# Mutations in a minibinder against a Deferribacter metallo-beta-lactamase domain protein

The target was a metallo-beta-lactamase domain-containing protein from Deferribacter, possibly represented by just one domain. Its site centered on strands and loops near the C-terminus, where hydrophobic side chains lie among lysines and arginine.

Target sequence: MAKLTVLGSGSVVQYEGRGSASYLLEIDDKKIVLDCGFYLLERLEQKGVMADEIDYIFVSHKHPDHFMGLIHFLFARKNKRVYSDKPVTIFGFKGLKEYIESFKNILGKWIEPDIEIHIIEDEERDFGIFSYKLFKTKHTDESVGIVLNFNDKKLVYTSDTEYFEELIEIVNNADLLIAECGKLKGEDFEGHMFYDEVLEIAVNSNISTLLFSHFYPETDKFYIDAKDYNFKIFKARDLMTLNI

Starting binder, 67 residues: MRELTPEEVELYVEYIEMMDPEDLAREGQGILDVAPPGGGQSLVLVVLANPDDPSDYRVYLIEEYPR

Structure prediction before any mutation:
Amino acid sequence: MAKLTVLGSGSVVQYEGRGSASYLLEIDDKKIVLDCGFYLLERLEQKGVMADEIDYIFVSHKHPDHFMGLIHFLFARKNKRVYSDKPVTIFGFKGLKEYIESFKNILGKWIEPDIEIHIIEDEERDFGIFSYKLFKTKHTDESVGIVLNFNDKKLVYTSDTEYFEELIEIVNNADLLIAECGKLKGEDFEGHMFYDEVLEIAVNSNISTLLFSHFYPETDKFYIDAKDYNFKIFKARDLMTLNI
Amino acid sequence: MRELTPEEVELYVEYIEMMDPEDLAREGQGILDVAPPGGGQSLVLVVLANPDDPSDYRVYLIEEYPR
Repeated sequence: MAKLTVLGSGSVVQYEGRGSASYLLEIDDKKIVLDCGFYLLERLEQKGVMADEIDYIFVSHKHPDHFMGLIHFLFARKNKRVYSDKPVTIFGFKGLKEYIESFKNILGKWIEPDIEIHIIEDEERDFGIFSYKLFKTKHTDESVGIVLNFNDKKLVYTSDTEYFEELIEIVNNADLLIAECGKLKGEDFEGHMFYDEVLEIAVNSNISTLLFSHFYPETDKFYIDAKDYNFKIFKARDLMTLNI
Repeated sequence: MRELTPEEVELYVEYIEMMDPEDLAREGQGILDVAPPGGGQSLVLVVLANPDDPSDYRVYLIEEYPR
């Protein structure tokens, strides 16, 4: 059984109460966070999930609206009265370990909880209950999206990217595509997609469900004539939950 | 907010069925922002009438997106 909860449907900017990028994926009894937006812990609490229940954390790239919730998580986990010492595995882009270490050079022991932390930068790995493969996106030098396979299901999270044709093959046969929609049609905003580009991927990839997310002001205000598509279409909202 | 008629609710059933019944039962309600197959896009609130029966719900329209 698998379930996705939107922890943050927005971007770095203030817009209609949308938190920055974060998603909770529950596969059987395991909890996986996809990106660590600024409101990670608050949104987890709103869904009744404590920070020490998280087994895996994926980080797509260095931008603060995908990362800084991890710093909050690490400091919070120092509180042994509230949280157990259950291990956590953090994985993602090449250079993730060094990036975390750079924050430790500044913040020191505040972000060094006495728990077992595994940091993995492998481009693919099989954890048993799920496996993943990372793919390079067109956003920052290190940015990656992720393909997850679990329970005969395929989930693709683009993270931040501009359109590139190879996304169609990467996304092919996904049961759920979580795709960023970070710019307006015709806007000169590099590293992001507008909704028609996302739809082009979805139409050509034989997907079951499309979830638009990562909205900037007005980028969620488009109209789709759903009769033209053979997949379900959602726009992410904070705390929205979907069975996969 | 406007309560949807039973006919209008039929357009959302497949989307509502993707909501987690345990979450819906625990919280009493949930939101969806969807493009149902009858056209249009809307933000709706799904509210359980009976917390012990996730199929017994009402749907309220919060916002429609203009064409």

All structures and effects on binding were computed, and none was measured. At the outset, the binder's first strand formed backbone hydrogen bonds with target Ile233 and Lys235, while its first helix covered target Lys232 and Phe234. Each step tested a mutation against the reference, the best design up to that point.

## Step 1: L32K

L32K was predicted to weaken binding greatly. Binder Leu32, in the first strand, had rested against target Phe234 and Met240, whereas the lysine variant could not be placed reliably. A charge probably suited this hydrophobic patch poorly.

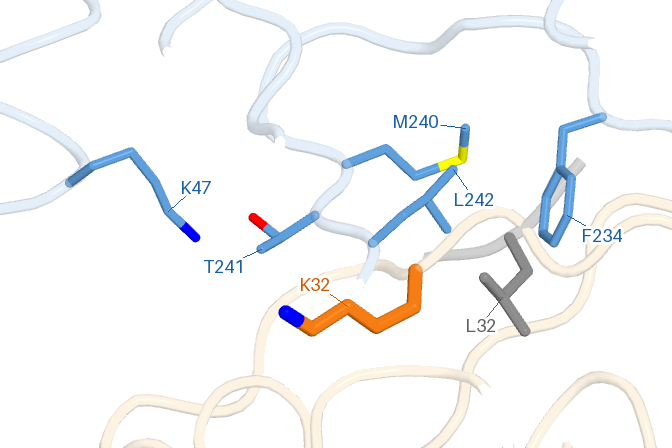
L32K laid onto the earlier design's pose, with the old side chain gray, the new one orange, and target residues including Phe234 and Met240 blue. The close-ups each come from a single predicted structure, whose polar contacts are dashed; the text follows the consensus of the predictions, so the two can differ.

## Step 2: L43T

L43T was disfavored by the calculation. Binder Leu43, in the second strand, lay against target Arg237, and threonine made a hydrogen bond to it instead. Nonpolar contact with the long arginine side chain was apparently worth more.

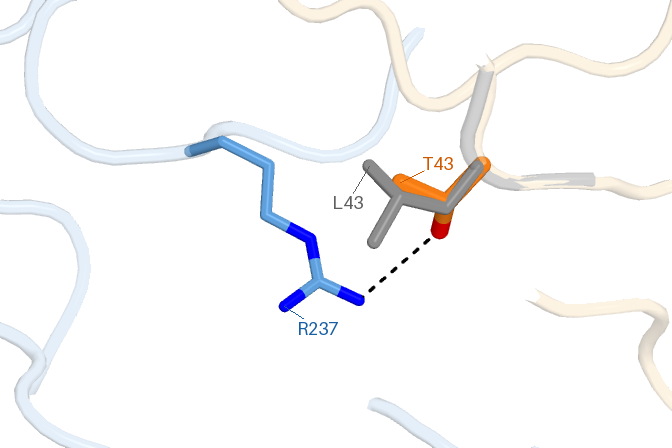
L43T beside target Arg237.

## Step 3: R67F

R67F was expected to hurt binding. The binder's terminal Arg67 both leaned on target Tyr223 and hydrogen-bonded to it. Phenylalanine touched target Tyr223 and Asp225 but could not form that bond, a plausible source of the penalty.

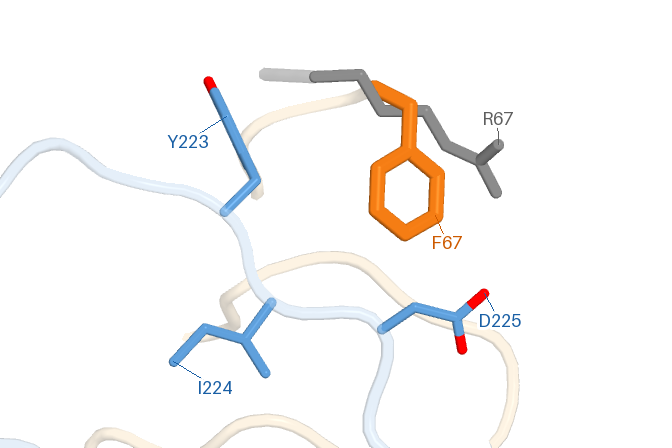
R67F with target Tyr223 and Asp225.

## Step 4: Y65R

Y65R was predicted to diminish binding. Binder Tyr65, in the third strand, contacted target Lys221 and hydrogen-bonded to Arg237. Arginine replaced these interactions with a positive charge near target Arg18, Lys221, Lys235 and Arg237, where it was probably repelled.

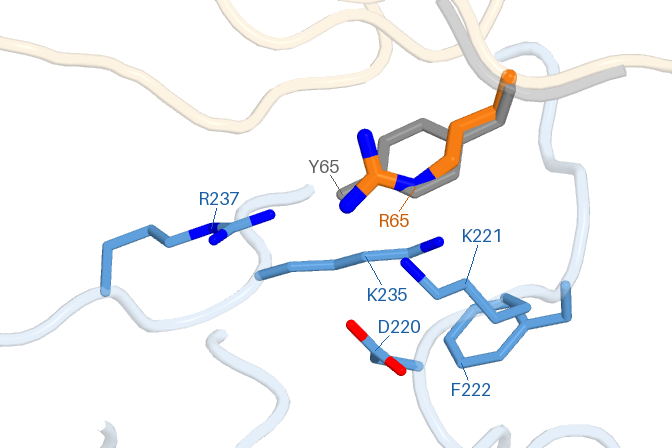
Y65R among target Lys221, Lys235 and Arg237.

## Step 5: P66V

P66V left predicted binding essentially unchanged and was not kept. Both proline and valine only grazed target Tyr223, suggesting that this position in the binder's tail contributed little.

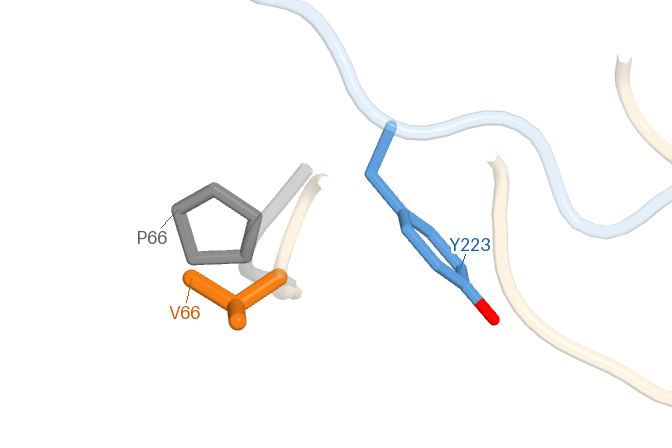
P66V near target Tyr223.

## Step 6: A35M

The A35M variant was predicted to bind worse. Binder Ala35, in the first strand, shared a backbone hydrogen bond with target Ile233. Methionine reached target Phe212, Phe222, Ile224, Ile233 and Lys235, but that bond disappeared. Accommodating the longer side chain may have disturbed strand pairing enough to outweigh the added contact.

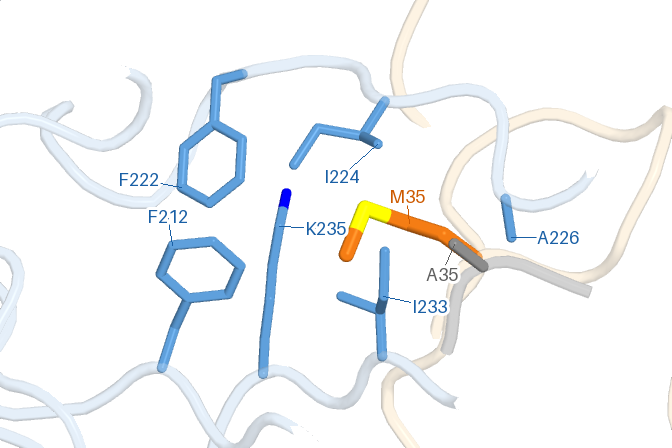
A35M with target Phe212, Phe222, Ile224 and Ile233.

## Step 7: M18A

The calculation disfavored M18A. From the binder's first helix, Met18 lay across target Thr209, Lys232 and Phe234. Alanine preserved the backbone hydrogen bond to target Asn243 but gave up this packing, the likely cause. Binder Glu27 also lost its salt bridge to target Lys47.

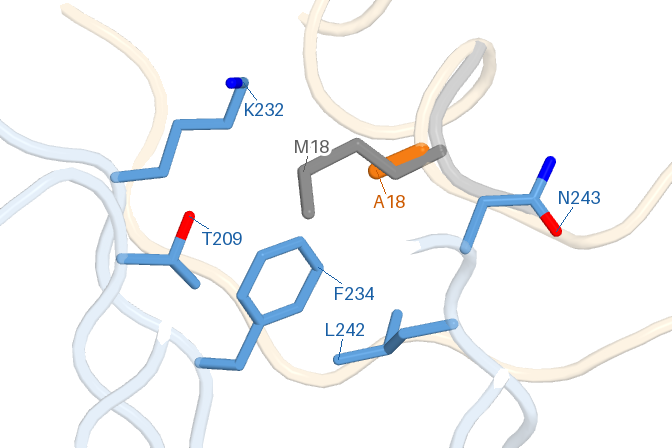
M18A with target Thr209, Lys232, Phe234 and Asn243.

## Step 8: G39Q

G39Q was expected neither to help nor to hurt. Binder Gly39, in the second strand, skimmed target Tyr223 and Asp225, and glutamine brushed only Asp225. Salt bridges from binder Asp23 to target Lys3 and from binder Glu27 to target Lys47 vanished without evident net cost. The mutation was not retained.

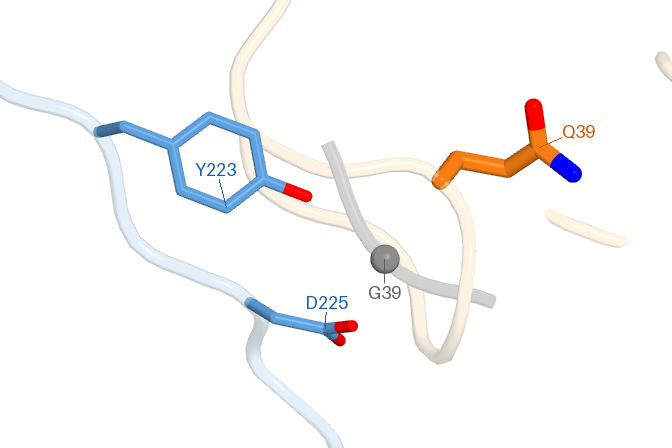
G39Q near target Tyr223 and Asp225.

## Step 9: I31V

I31V made no appreciable difference to predicted binding. Valine maintained the contact of binder Ile31, in the first strand, with target Arg237, although the same salt bridges were lost as in step 8. The starting design remained the reference.

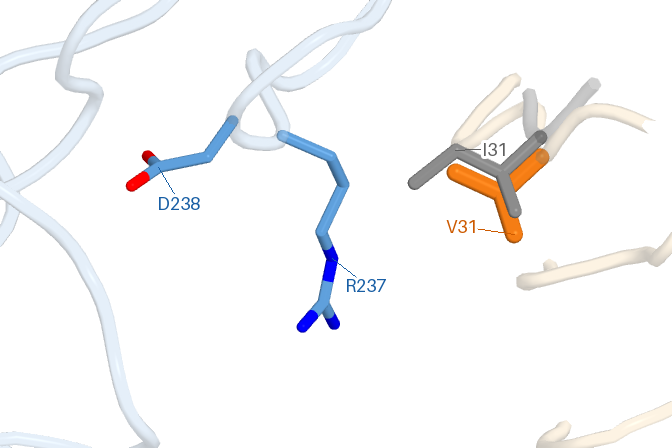
I31V beside target Arg237 and Asp238.

## Step 10: Q41F

Q41F was predicted to strengthen binding, and the variant became the reference. Binder Gln41, in the second strand, had rested only on target Lys235. Phenylalanine kept that contact and added target Phe212, Phe222, Ile224, Ile233 and Phe234, while binder Asp23 lost its salt bridge to target Lys47.

Burying an aromatic ring in this hydrophobic cluster probably explained the gain. Methionine at binder position 35 had reached much the same residues, but Phe41 did so without sacrificing a backbone hydrogen bond.

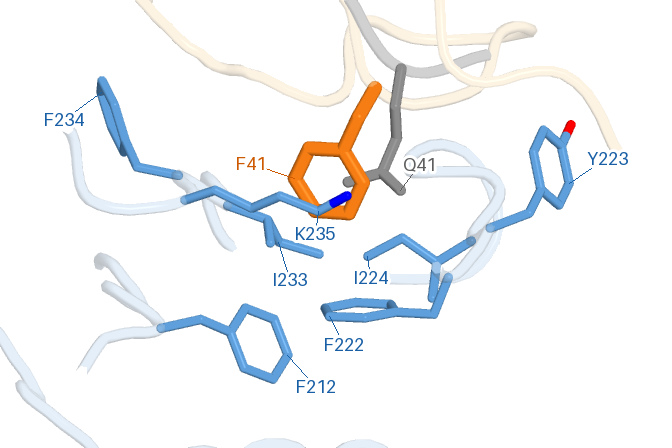
Q41F with target Phe212, Phe222, Ile224, Ile233 and Lys235.

## Step 11: I31V

Repeated with Phe41 present, I31V was predicted to diminish binding. Binder Ile31 sat against target Arg237, but valine now made only marginal contact with Arg237 and Met240. This looser fit may explain why a previously neutral mutation carried a cost in the new reference.

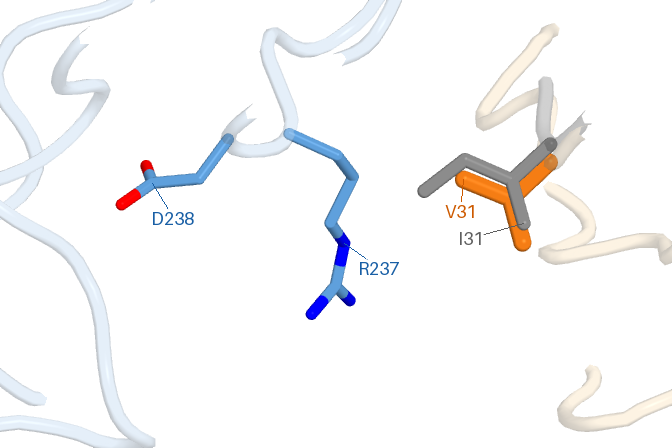
I31V with target Arg237 and Asp238.

## Step 12: D33L

D33L was strongly disfavored by the calculation. Binder Asp33, in the first strand, touched target Lys235 and Arg237, forming a backbone hydrogen bond with the former and a salt bridge with the latter. Leucine kept only the Lys235 interactions, so losing the charge pair was probably central.

Elsewhere, binder Phe41 parted from target Phe212 and Phe234, and binder Tyr65 from target Lys221. A new backbone hydrogen bond between binder Gly40 and target Ile224 did not compensate.

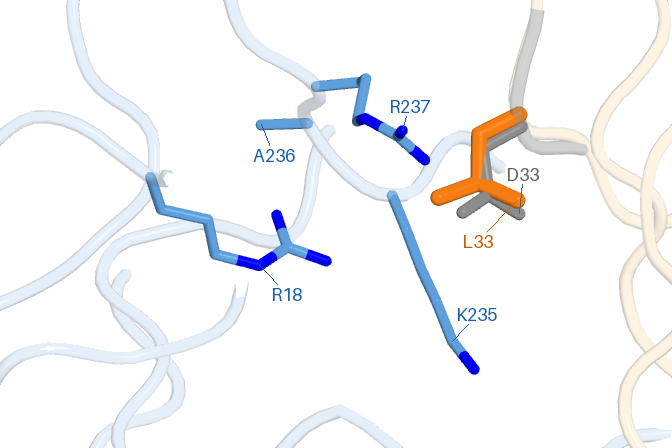
D33L with target Lys235 and Arg237.

## Step 13: G39W

The G39W variant was predicted to bind far worse. Binder Gly39 lightly touched the target from Tyr223 to Ala226, whereas tryptophan found no consistent partner. These contacts did not explain so large a penalty. Since glutamine had been tolerated in the earlier reference, the bulky ring may have been hard to accommodate.

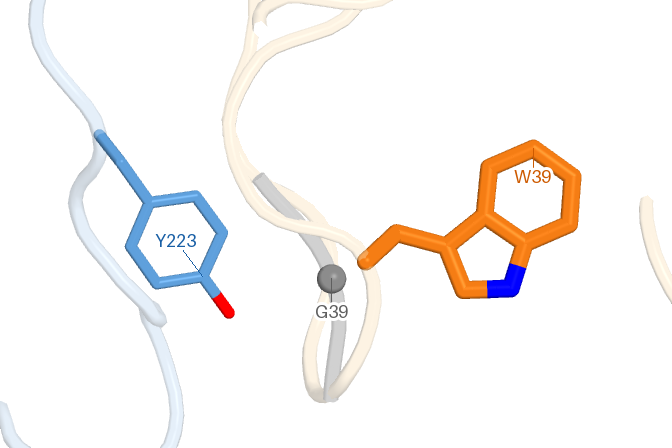
G39W near target Tyr223.

## Step 14: M18A

With Phe41 present, M18A was again expected to hurt. The binder helix lost its side-chain contacts from this position to target Thr209, Lys232 and Phe234 while keeping the backbone bond to Asn243, supporting a role for methionine's bulk. Binder Phe41 also lost touch with target Phe212 and Phe234, and binder Gly40 gained a backbone bond to target Ile224.

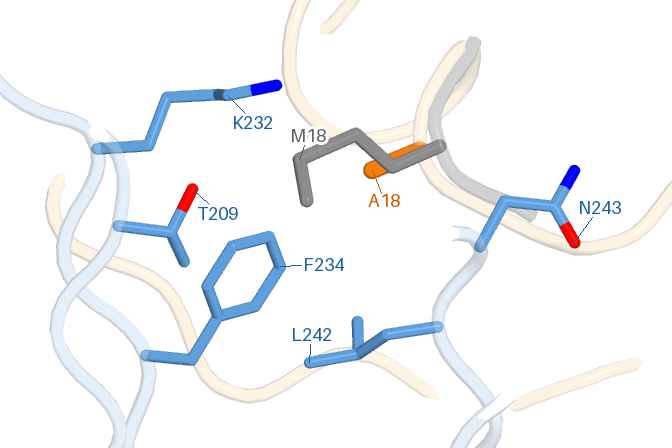
M18A beside target Thr209, Lys232 and Phe234.

## Step 15: L43I

L43I was predicted to weaken binding. Isoleucine scarcely reached target Arg237, which also lost its contact with binder Ile31. Binder Asp23 switched its salt bridge from target Lys3 to Lys47, binder Glu27 lost its own, and binder Gly39 gained a backbone bond to target Ala226. Both isoleucine and threonine branch at the beta carbon, suggesting that leucine's shape mattered here.

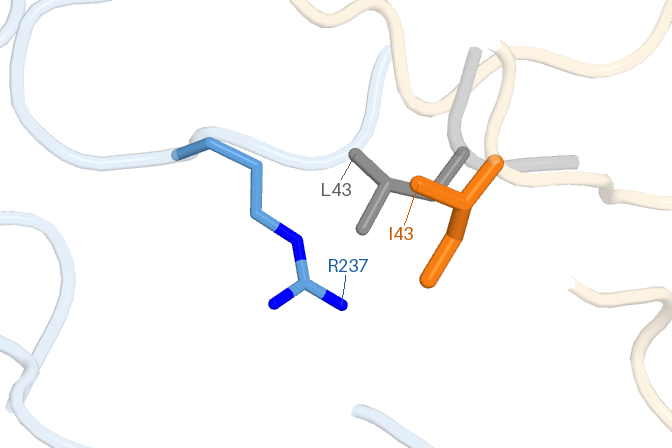
L43I beside target Arg237.

## Step 16: D23E

The calculation disfavored D23E. Binder Asp23, in the second helix, nestled against target Lys3 and formed a salt bridge with it. The longer glutamate bridged both target Lys3 and Lys47 and hydrogen-bonded to Thr241. However, the close packing with Lys3 was lost, as were the links from binder Glu27 to target Lys47 and from binder Phe41 to target Phe234. These losses may have outweighed the new polar contacts.

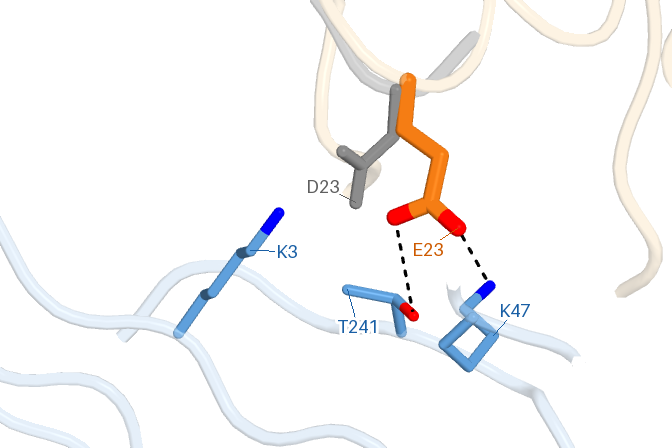
D23E with target Lys3, Lys47 and Thr241.

## Step 17: P36I

P36I was predicted to boost binding greatly and was carried into the reference. Binder Pro36, in the first strand, had only brushed target Ala226, whereas isoleucine formed a backbone hydrogen bond with it. Binder Ala35 also settled against target Ile233, although binder Phe41 lost contact with target Phe234.

Proline lacks an amide hydrogen and restricts the backbone, so its removal probably let the strand pair more fully. No other replacement was tried, leaving isoleucine's own contribution uncertain.

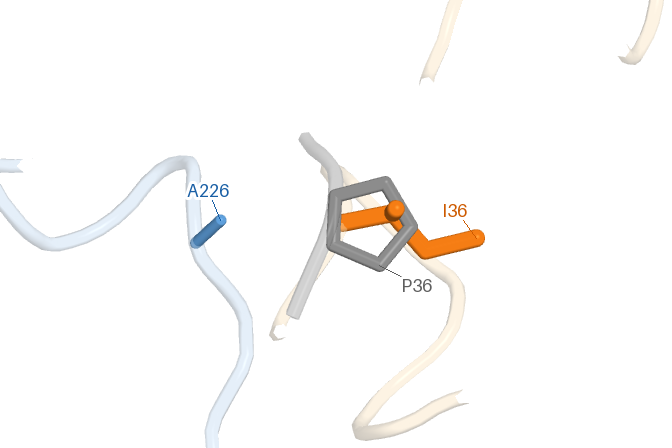
P36I beside target Ala226.

## Step 18: E14Q

E14Q was predicted to leave binding about the same and was not adopted. In the binder's first helix, glutamine lay more closely against target Lys232 than Glu14 had. That contact may have been offset by removing a negative charge near the lysine.

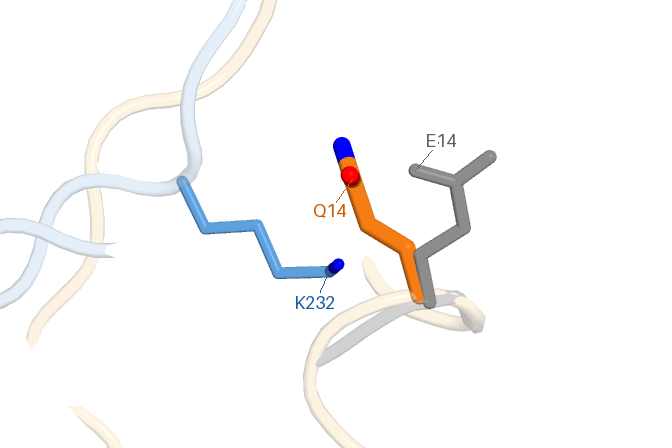
E14Q beside target Lys232.

## The resulting design

The best design carried Q41F and P36I. It was predicted to bind far better than the starting design, and its interface was modelled with confidence.

Final sequence: MRELTPEEVELYVEYIEMMDPEDLAREGQGILDVAIPGGGFSLVLVVLANPDDPSDYRVYLIEEYPR

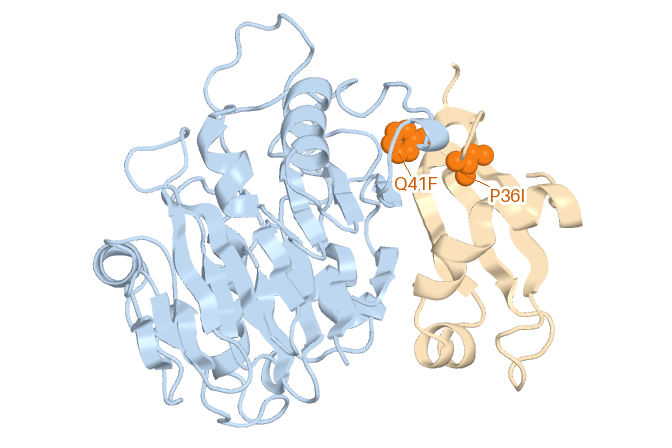
The whole final complex, with the target pale blue, the binder pale orange, and the Q41F and P36I side chains as orange spheres.

## What the target wants from a binder

The predictions favored a binder strand whose backbone bonded to target Lys235, Ile233 and Ala226 through positions 33, 35 and 36. The preferred residues were aspartate at 33, paired with target Arg237, a small alanine at 35, and isoleucine in place of proline at 36.

Around this strand, they favored phenylalanine at binder position 41 for the cluster of target Phe212, Phe222, Ile224 and Ile233, and a long nonpolar methionine at 18 over target Phe234. Binder Ile31 and Leu43 suited target Arg237 better than the close analogues tried. Leucine was much preferred to lysine at binder position 32, although it was not among the final design's main contacts. At the rim, binder Asp23, Tyr65 and Arg67 outperformed their replacements.

The predictions argued against adding positive charge at binder positions 32 or 65, removing the acid at 33, trimming 18, and introducing beta branching at 43, methionine at 35 or tryptophan at 39. Added contact tended to be favored when it left the strand pairing and the interactions with target Arg237 largely intact, but did not by itself ensure a gain.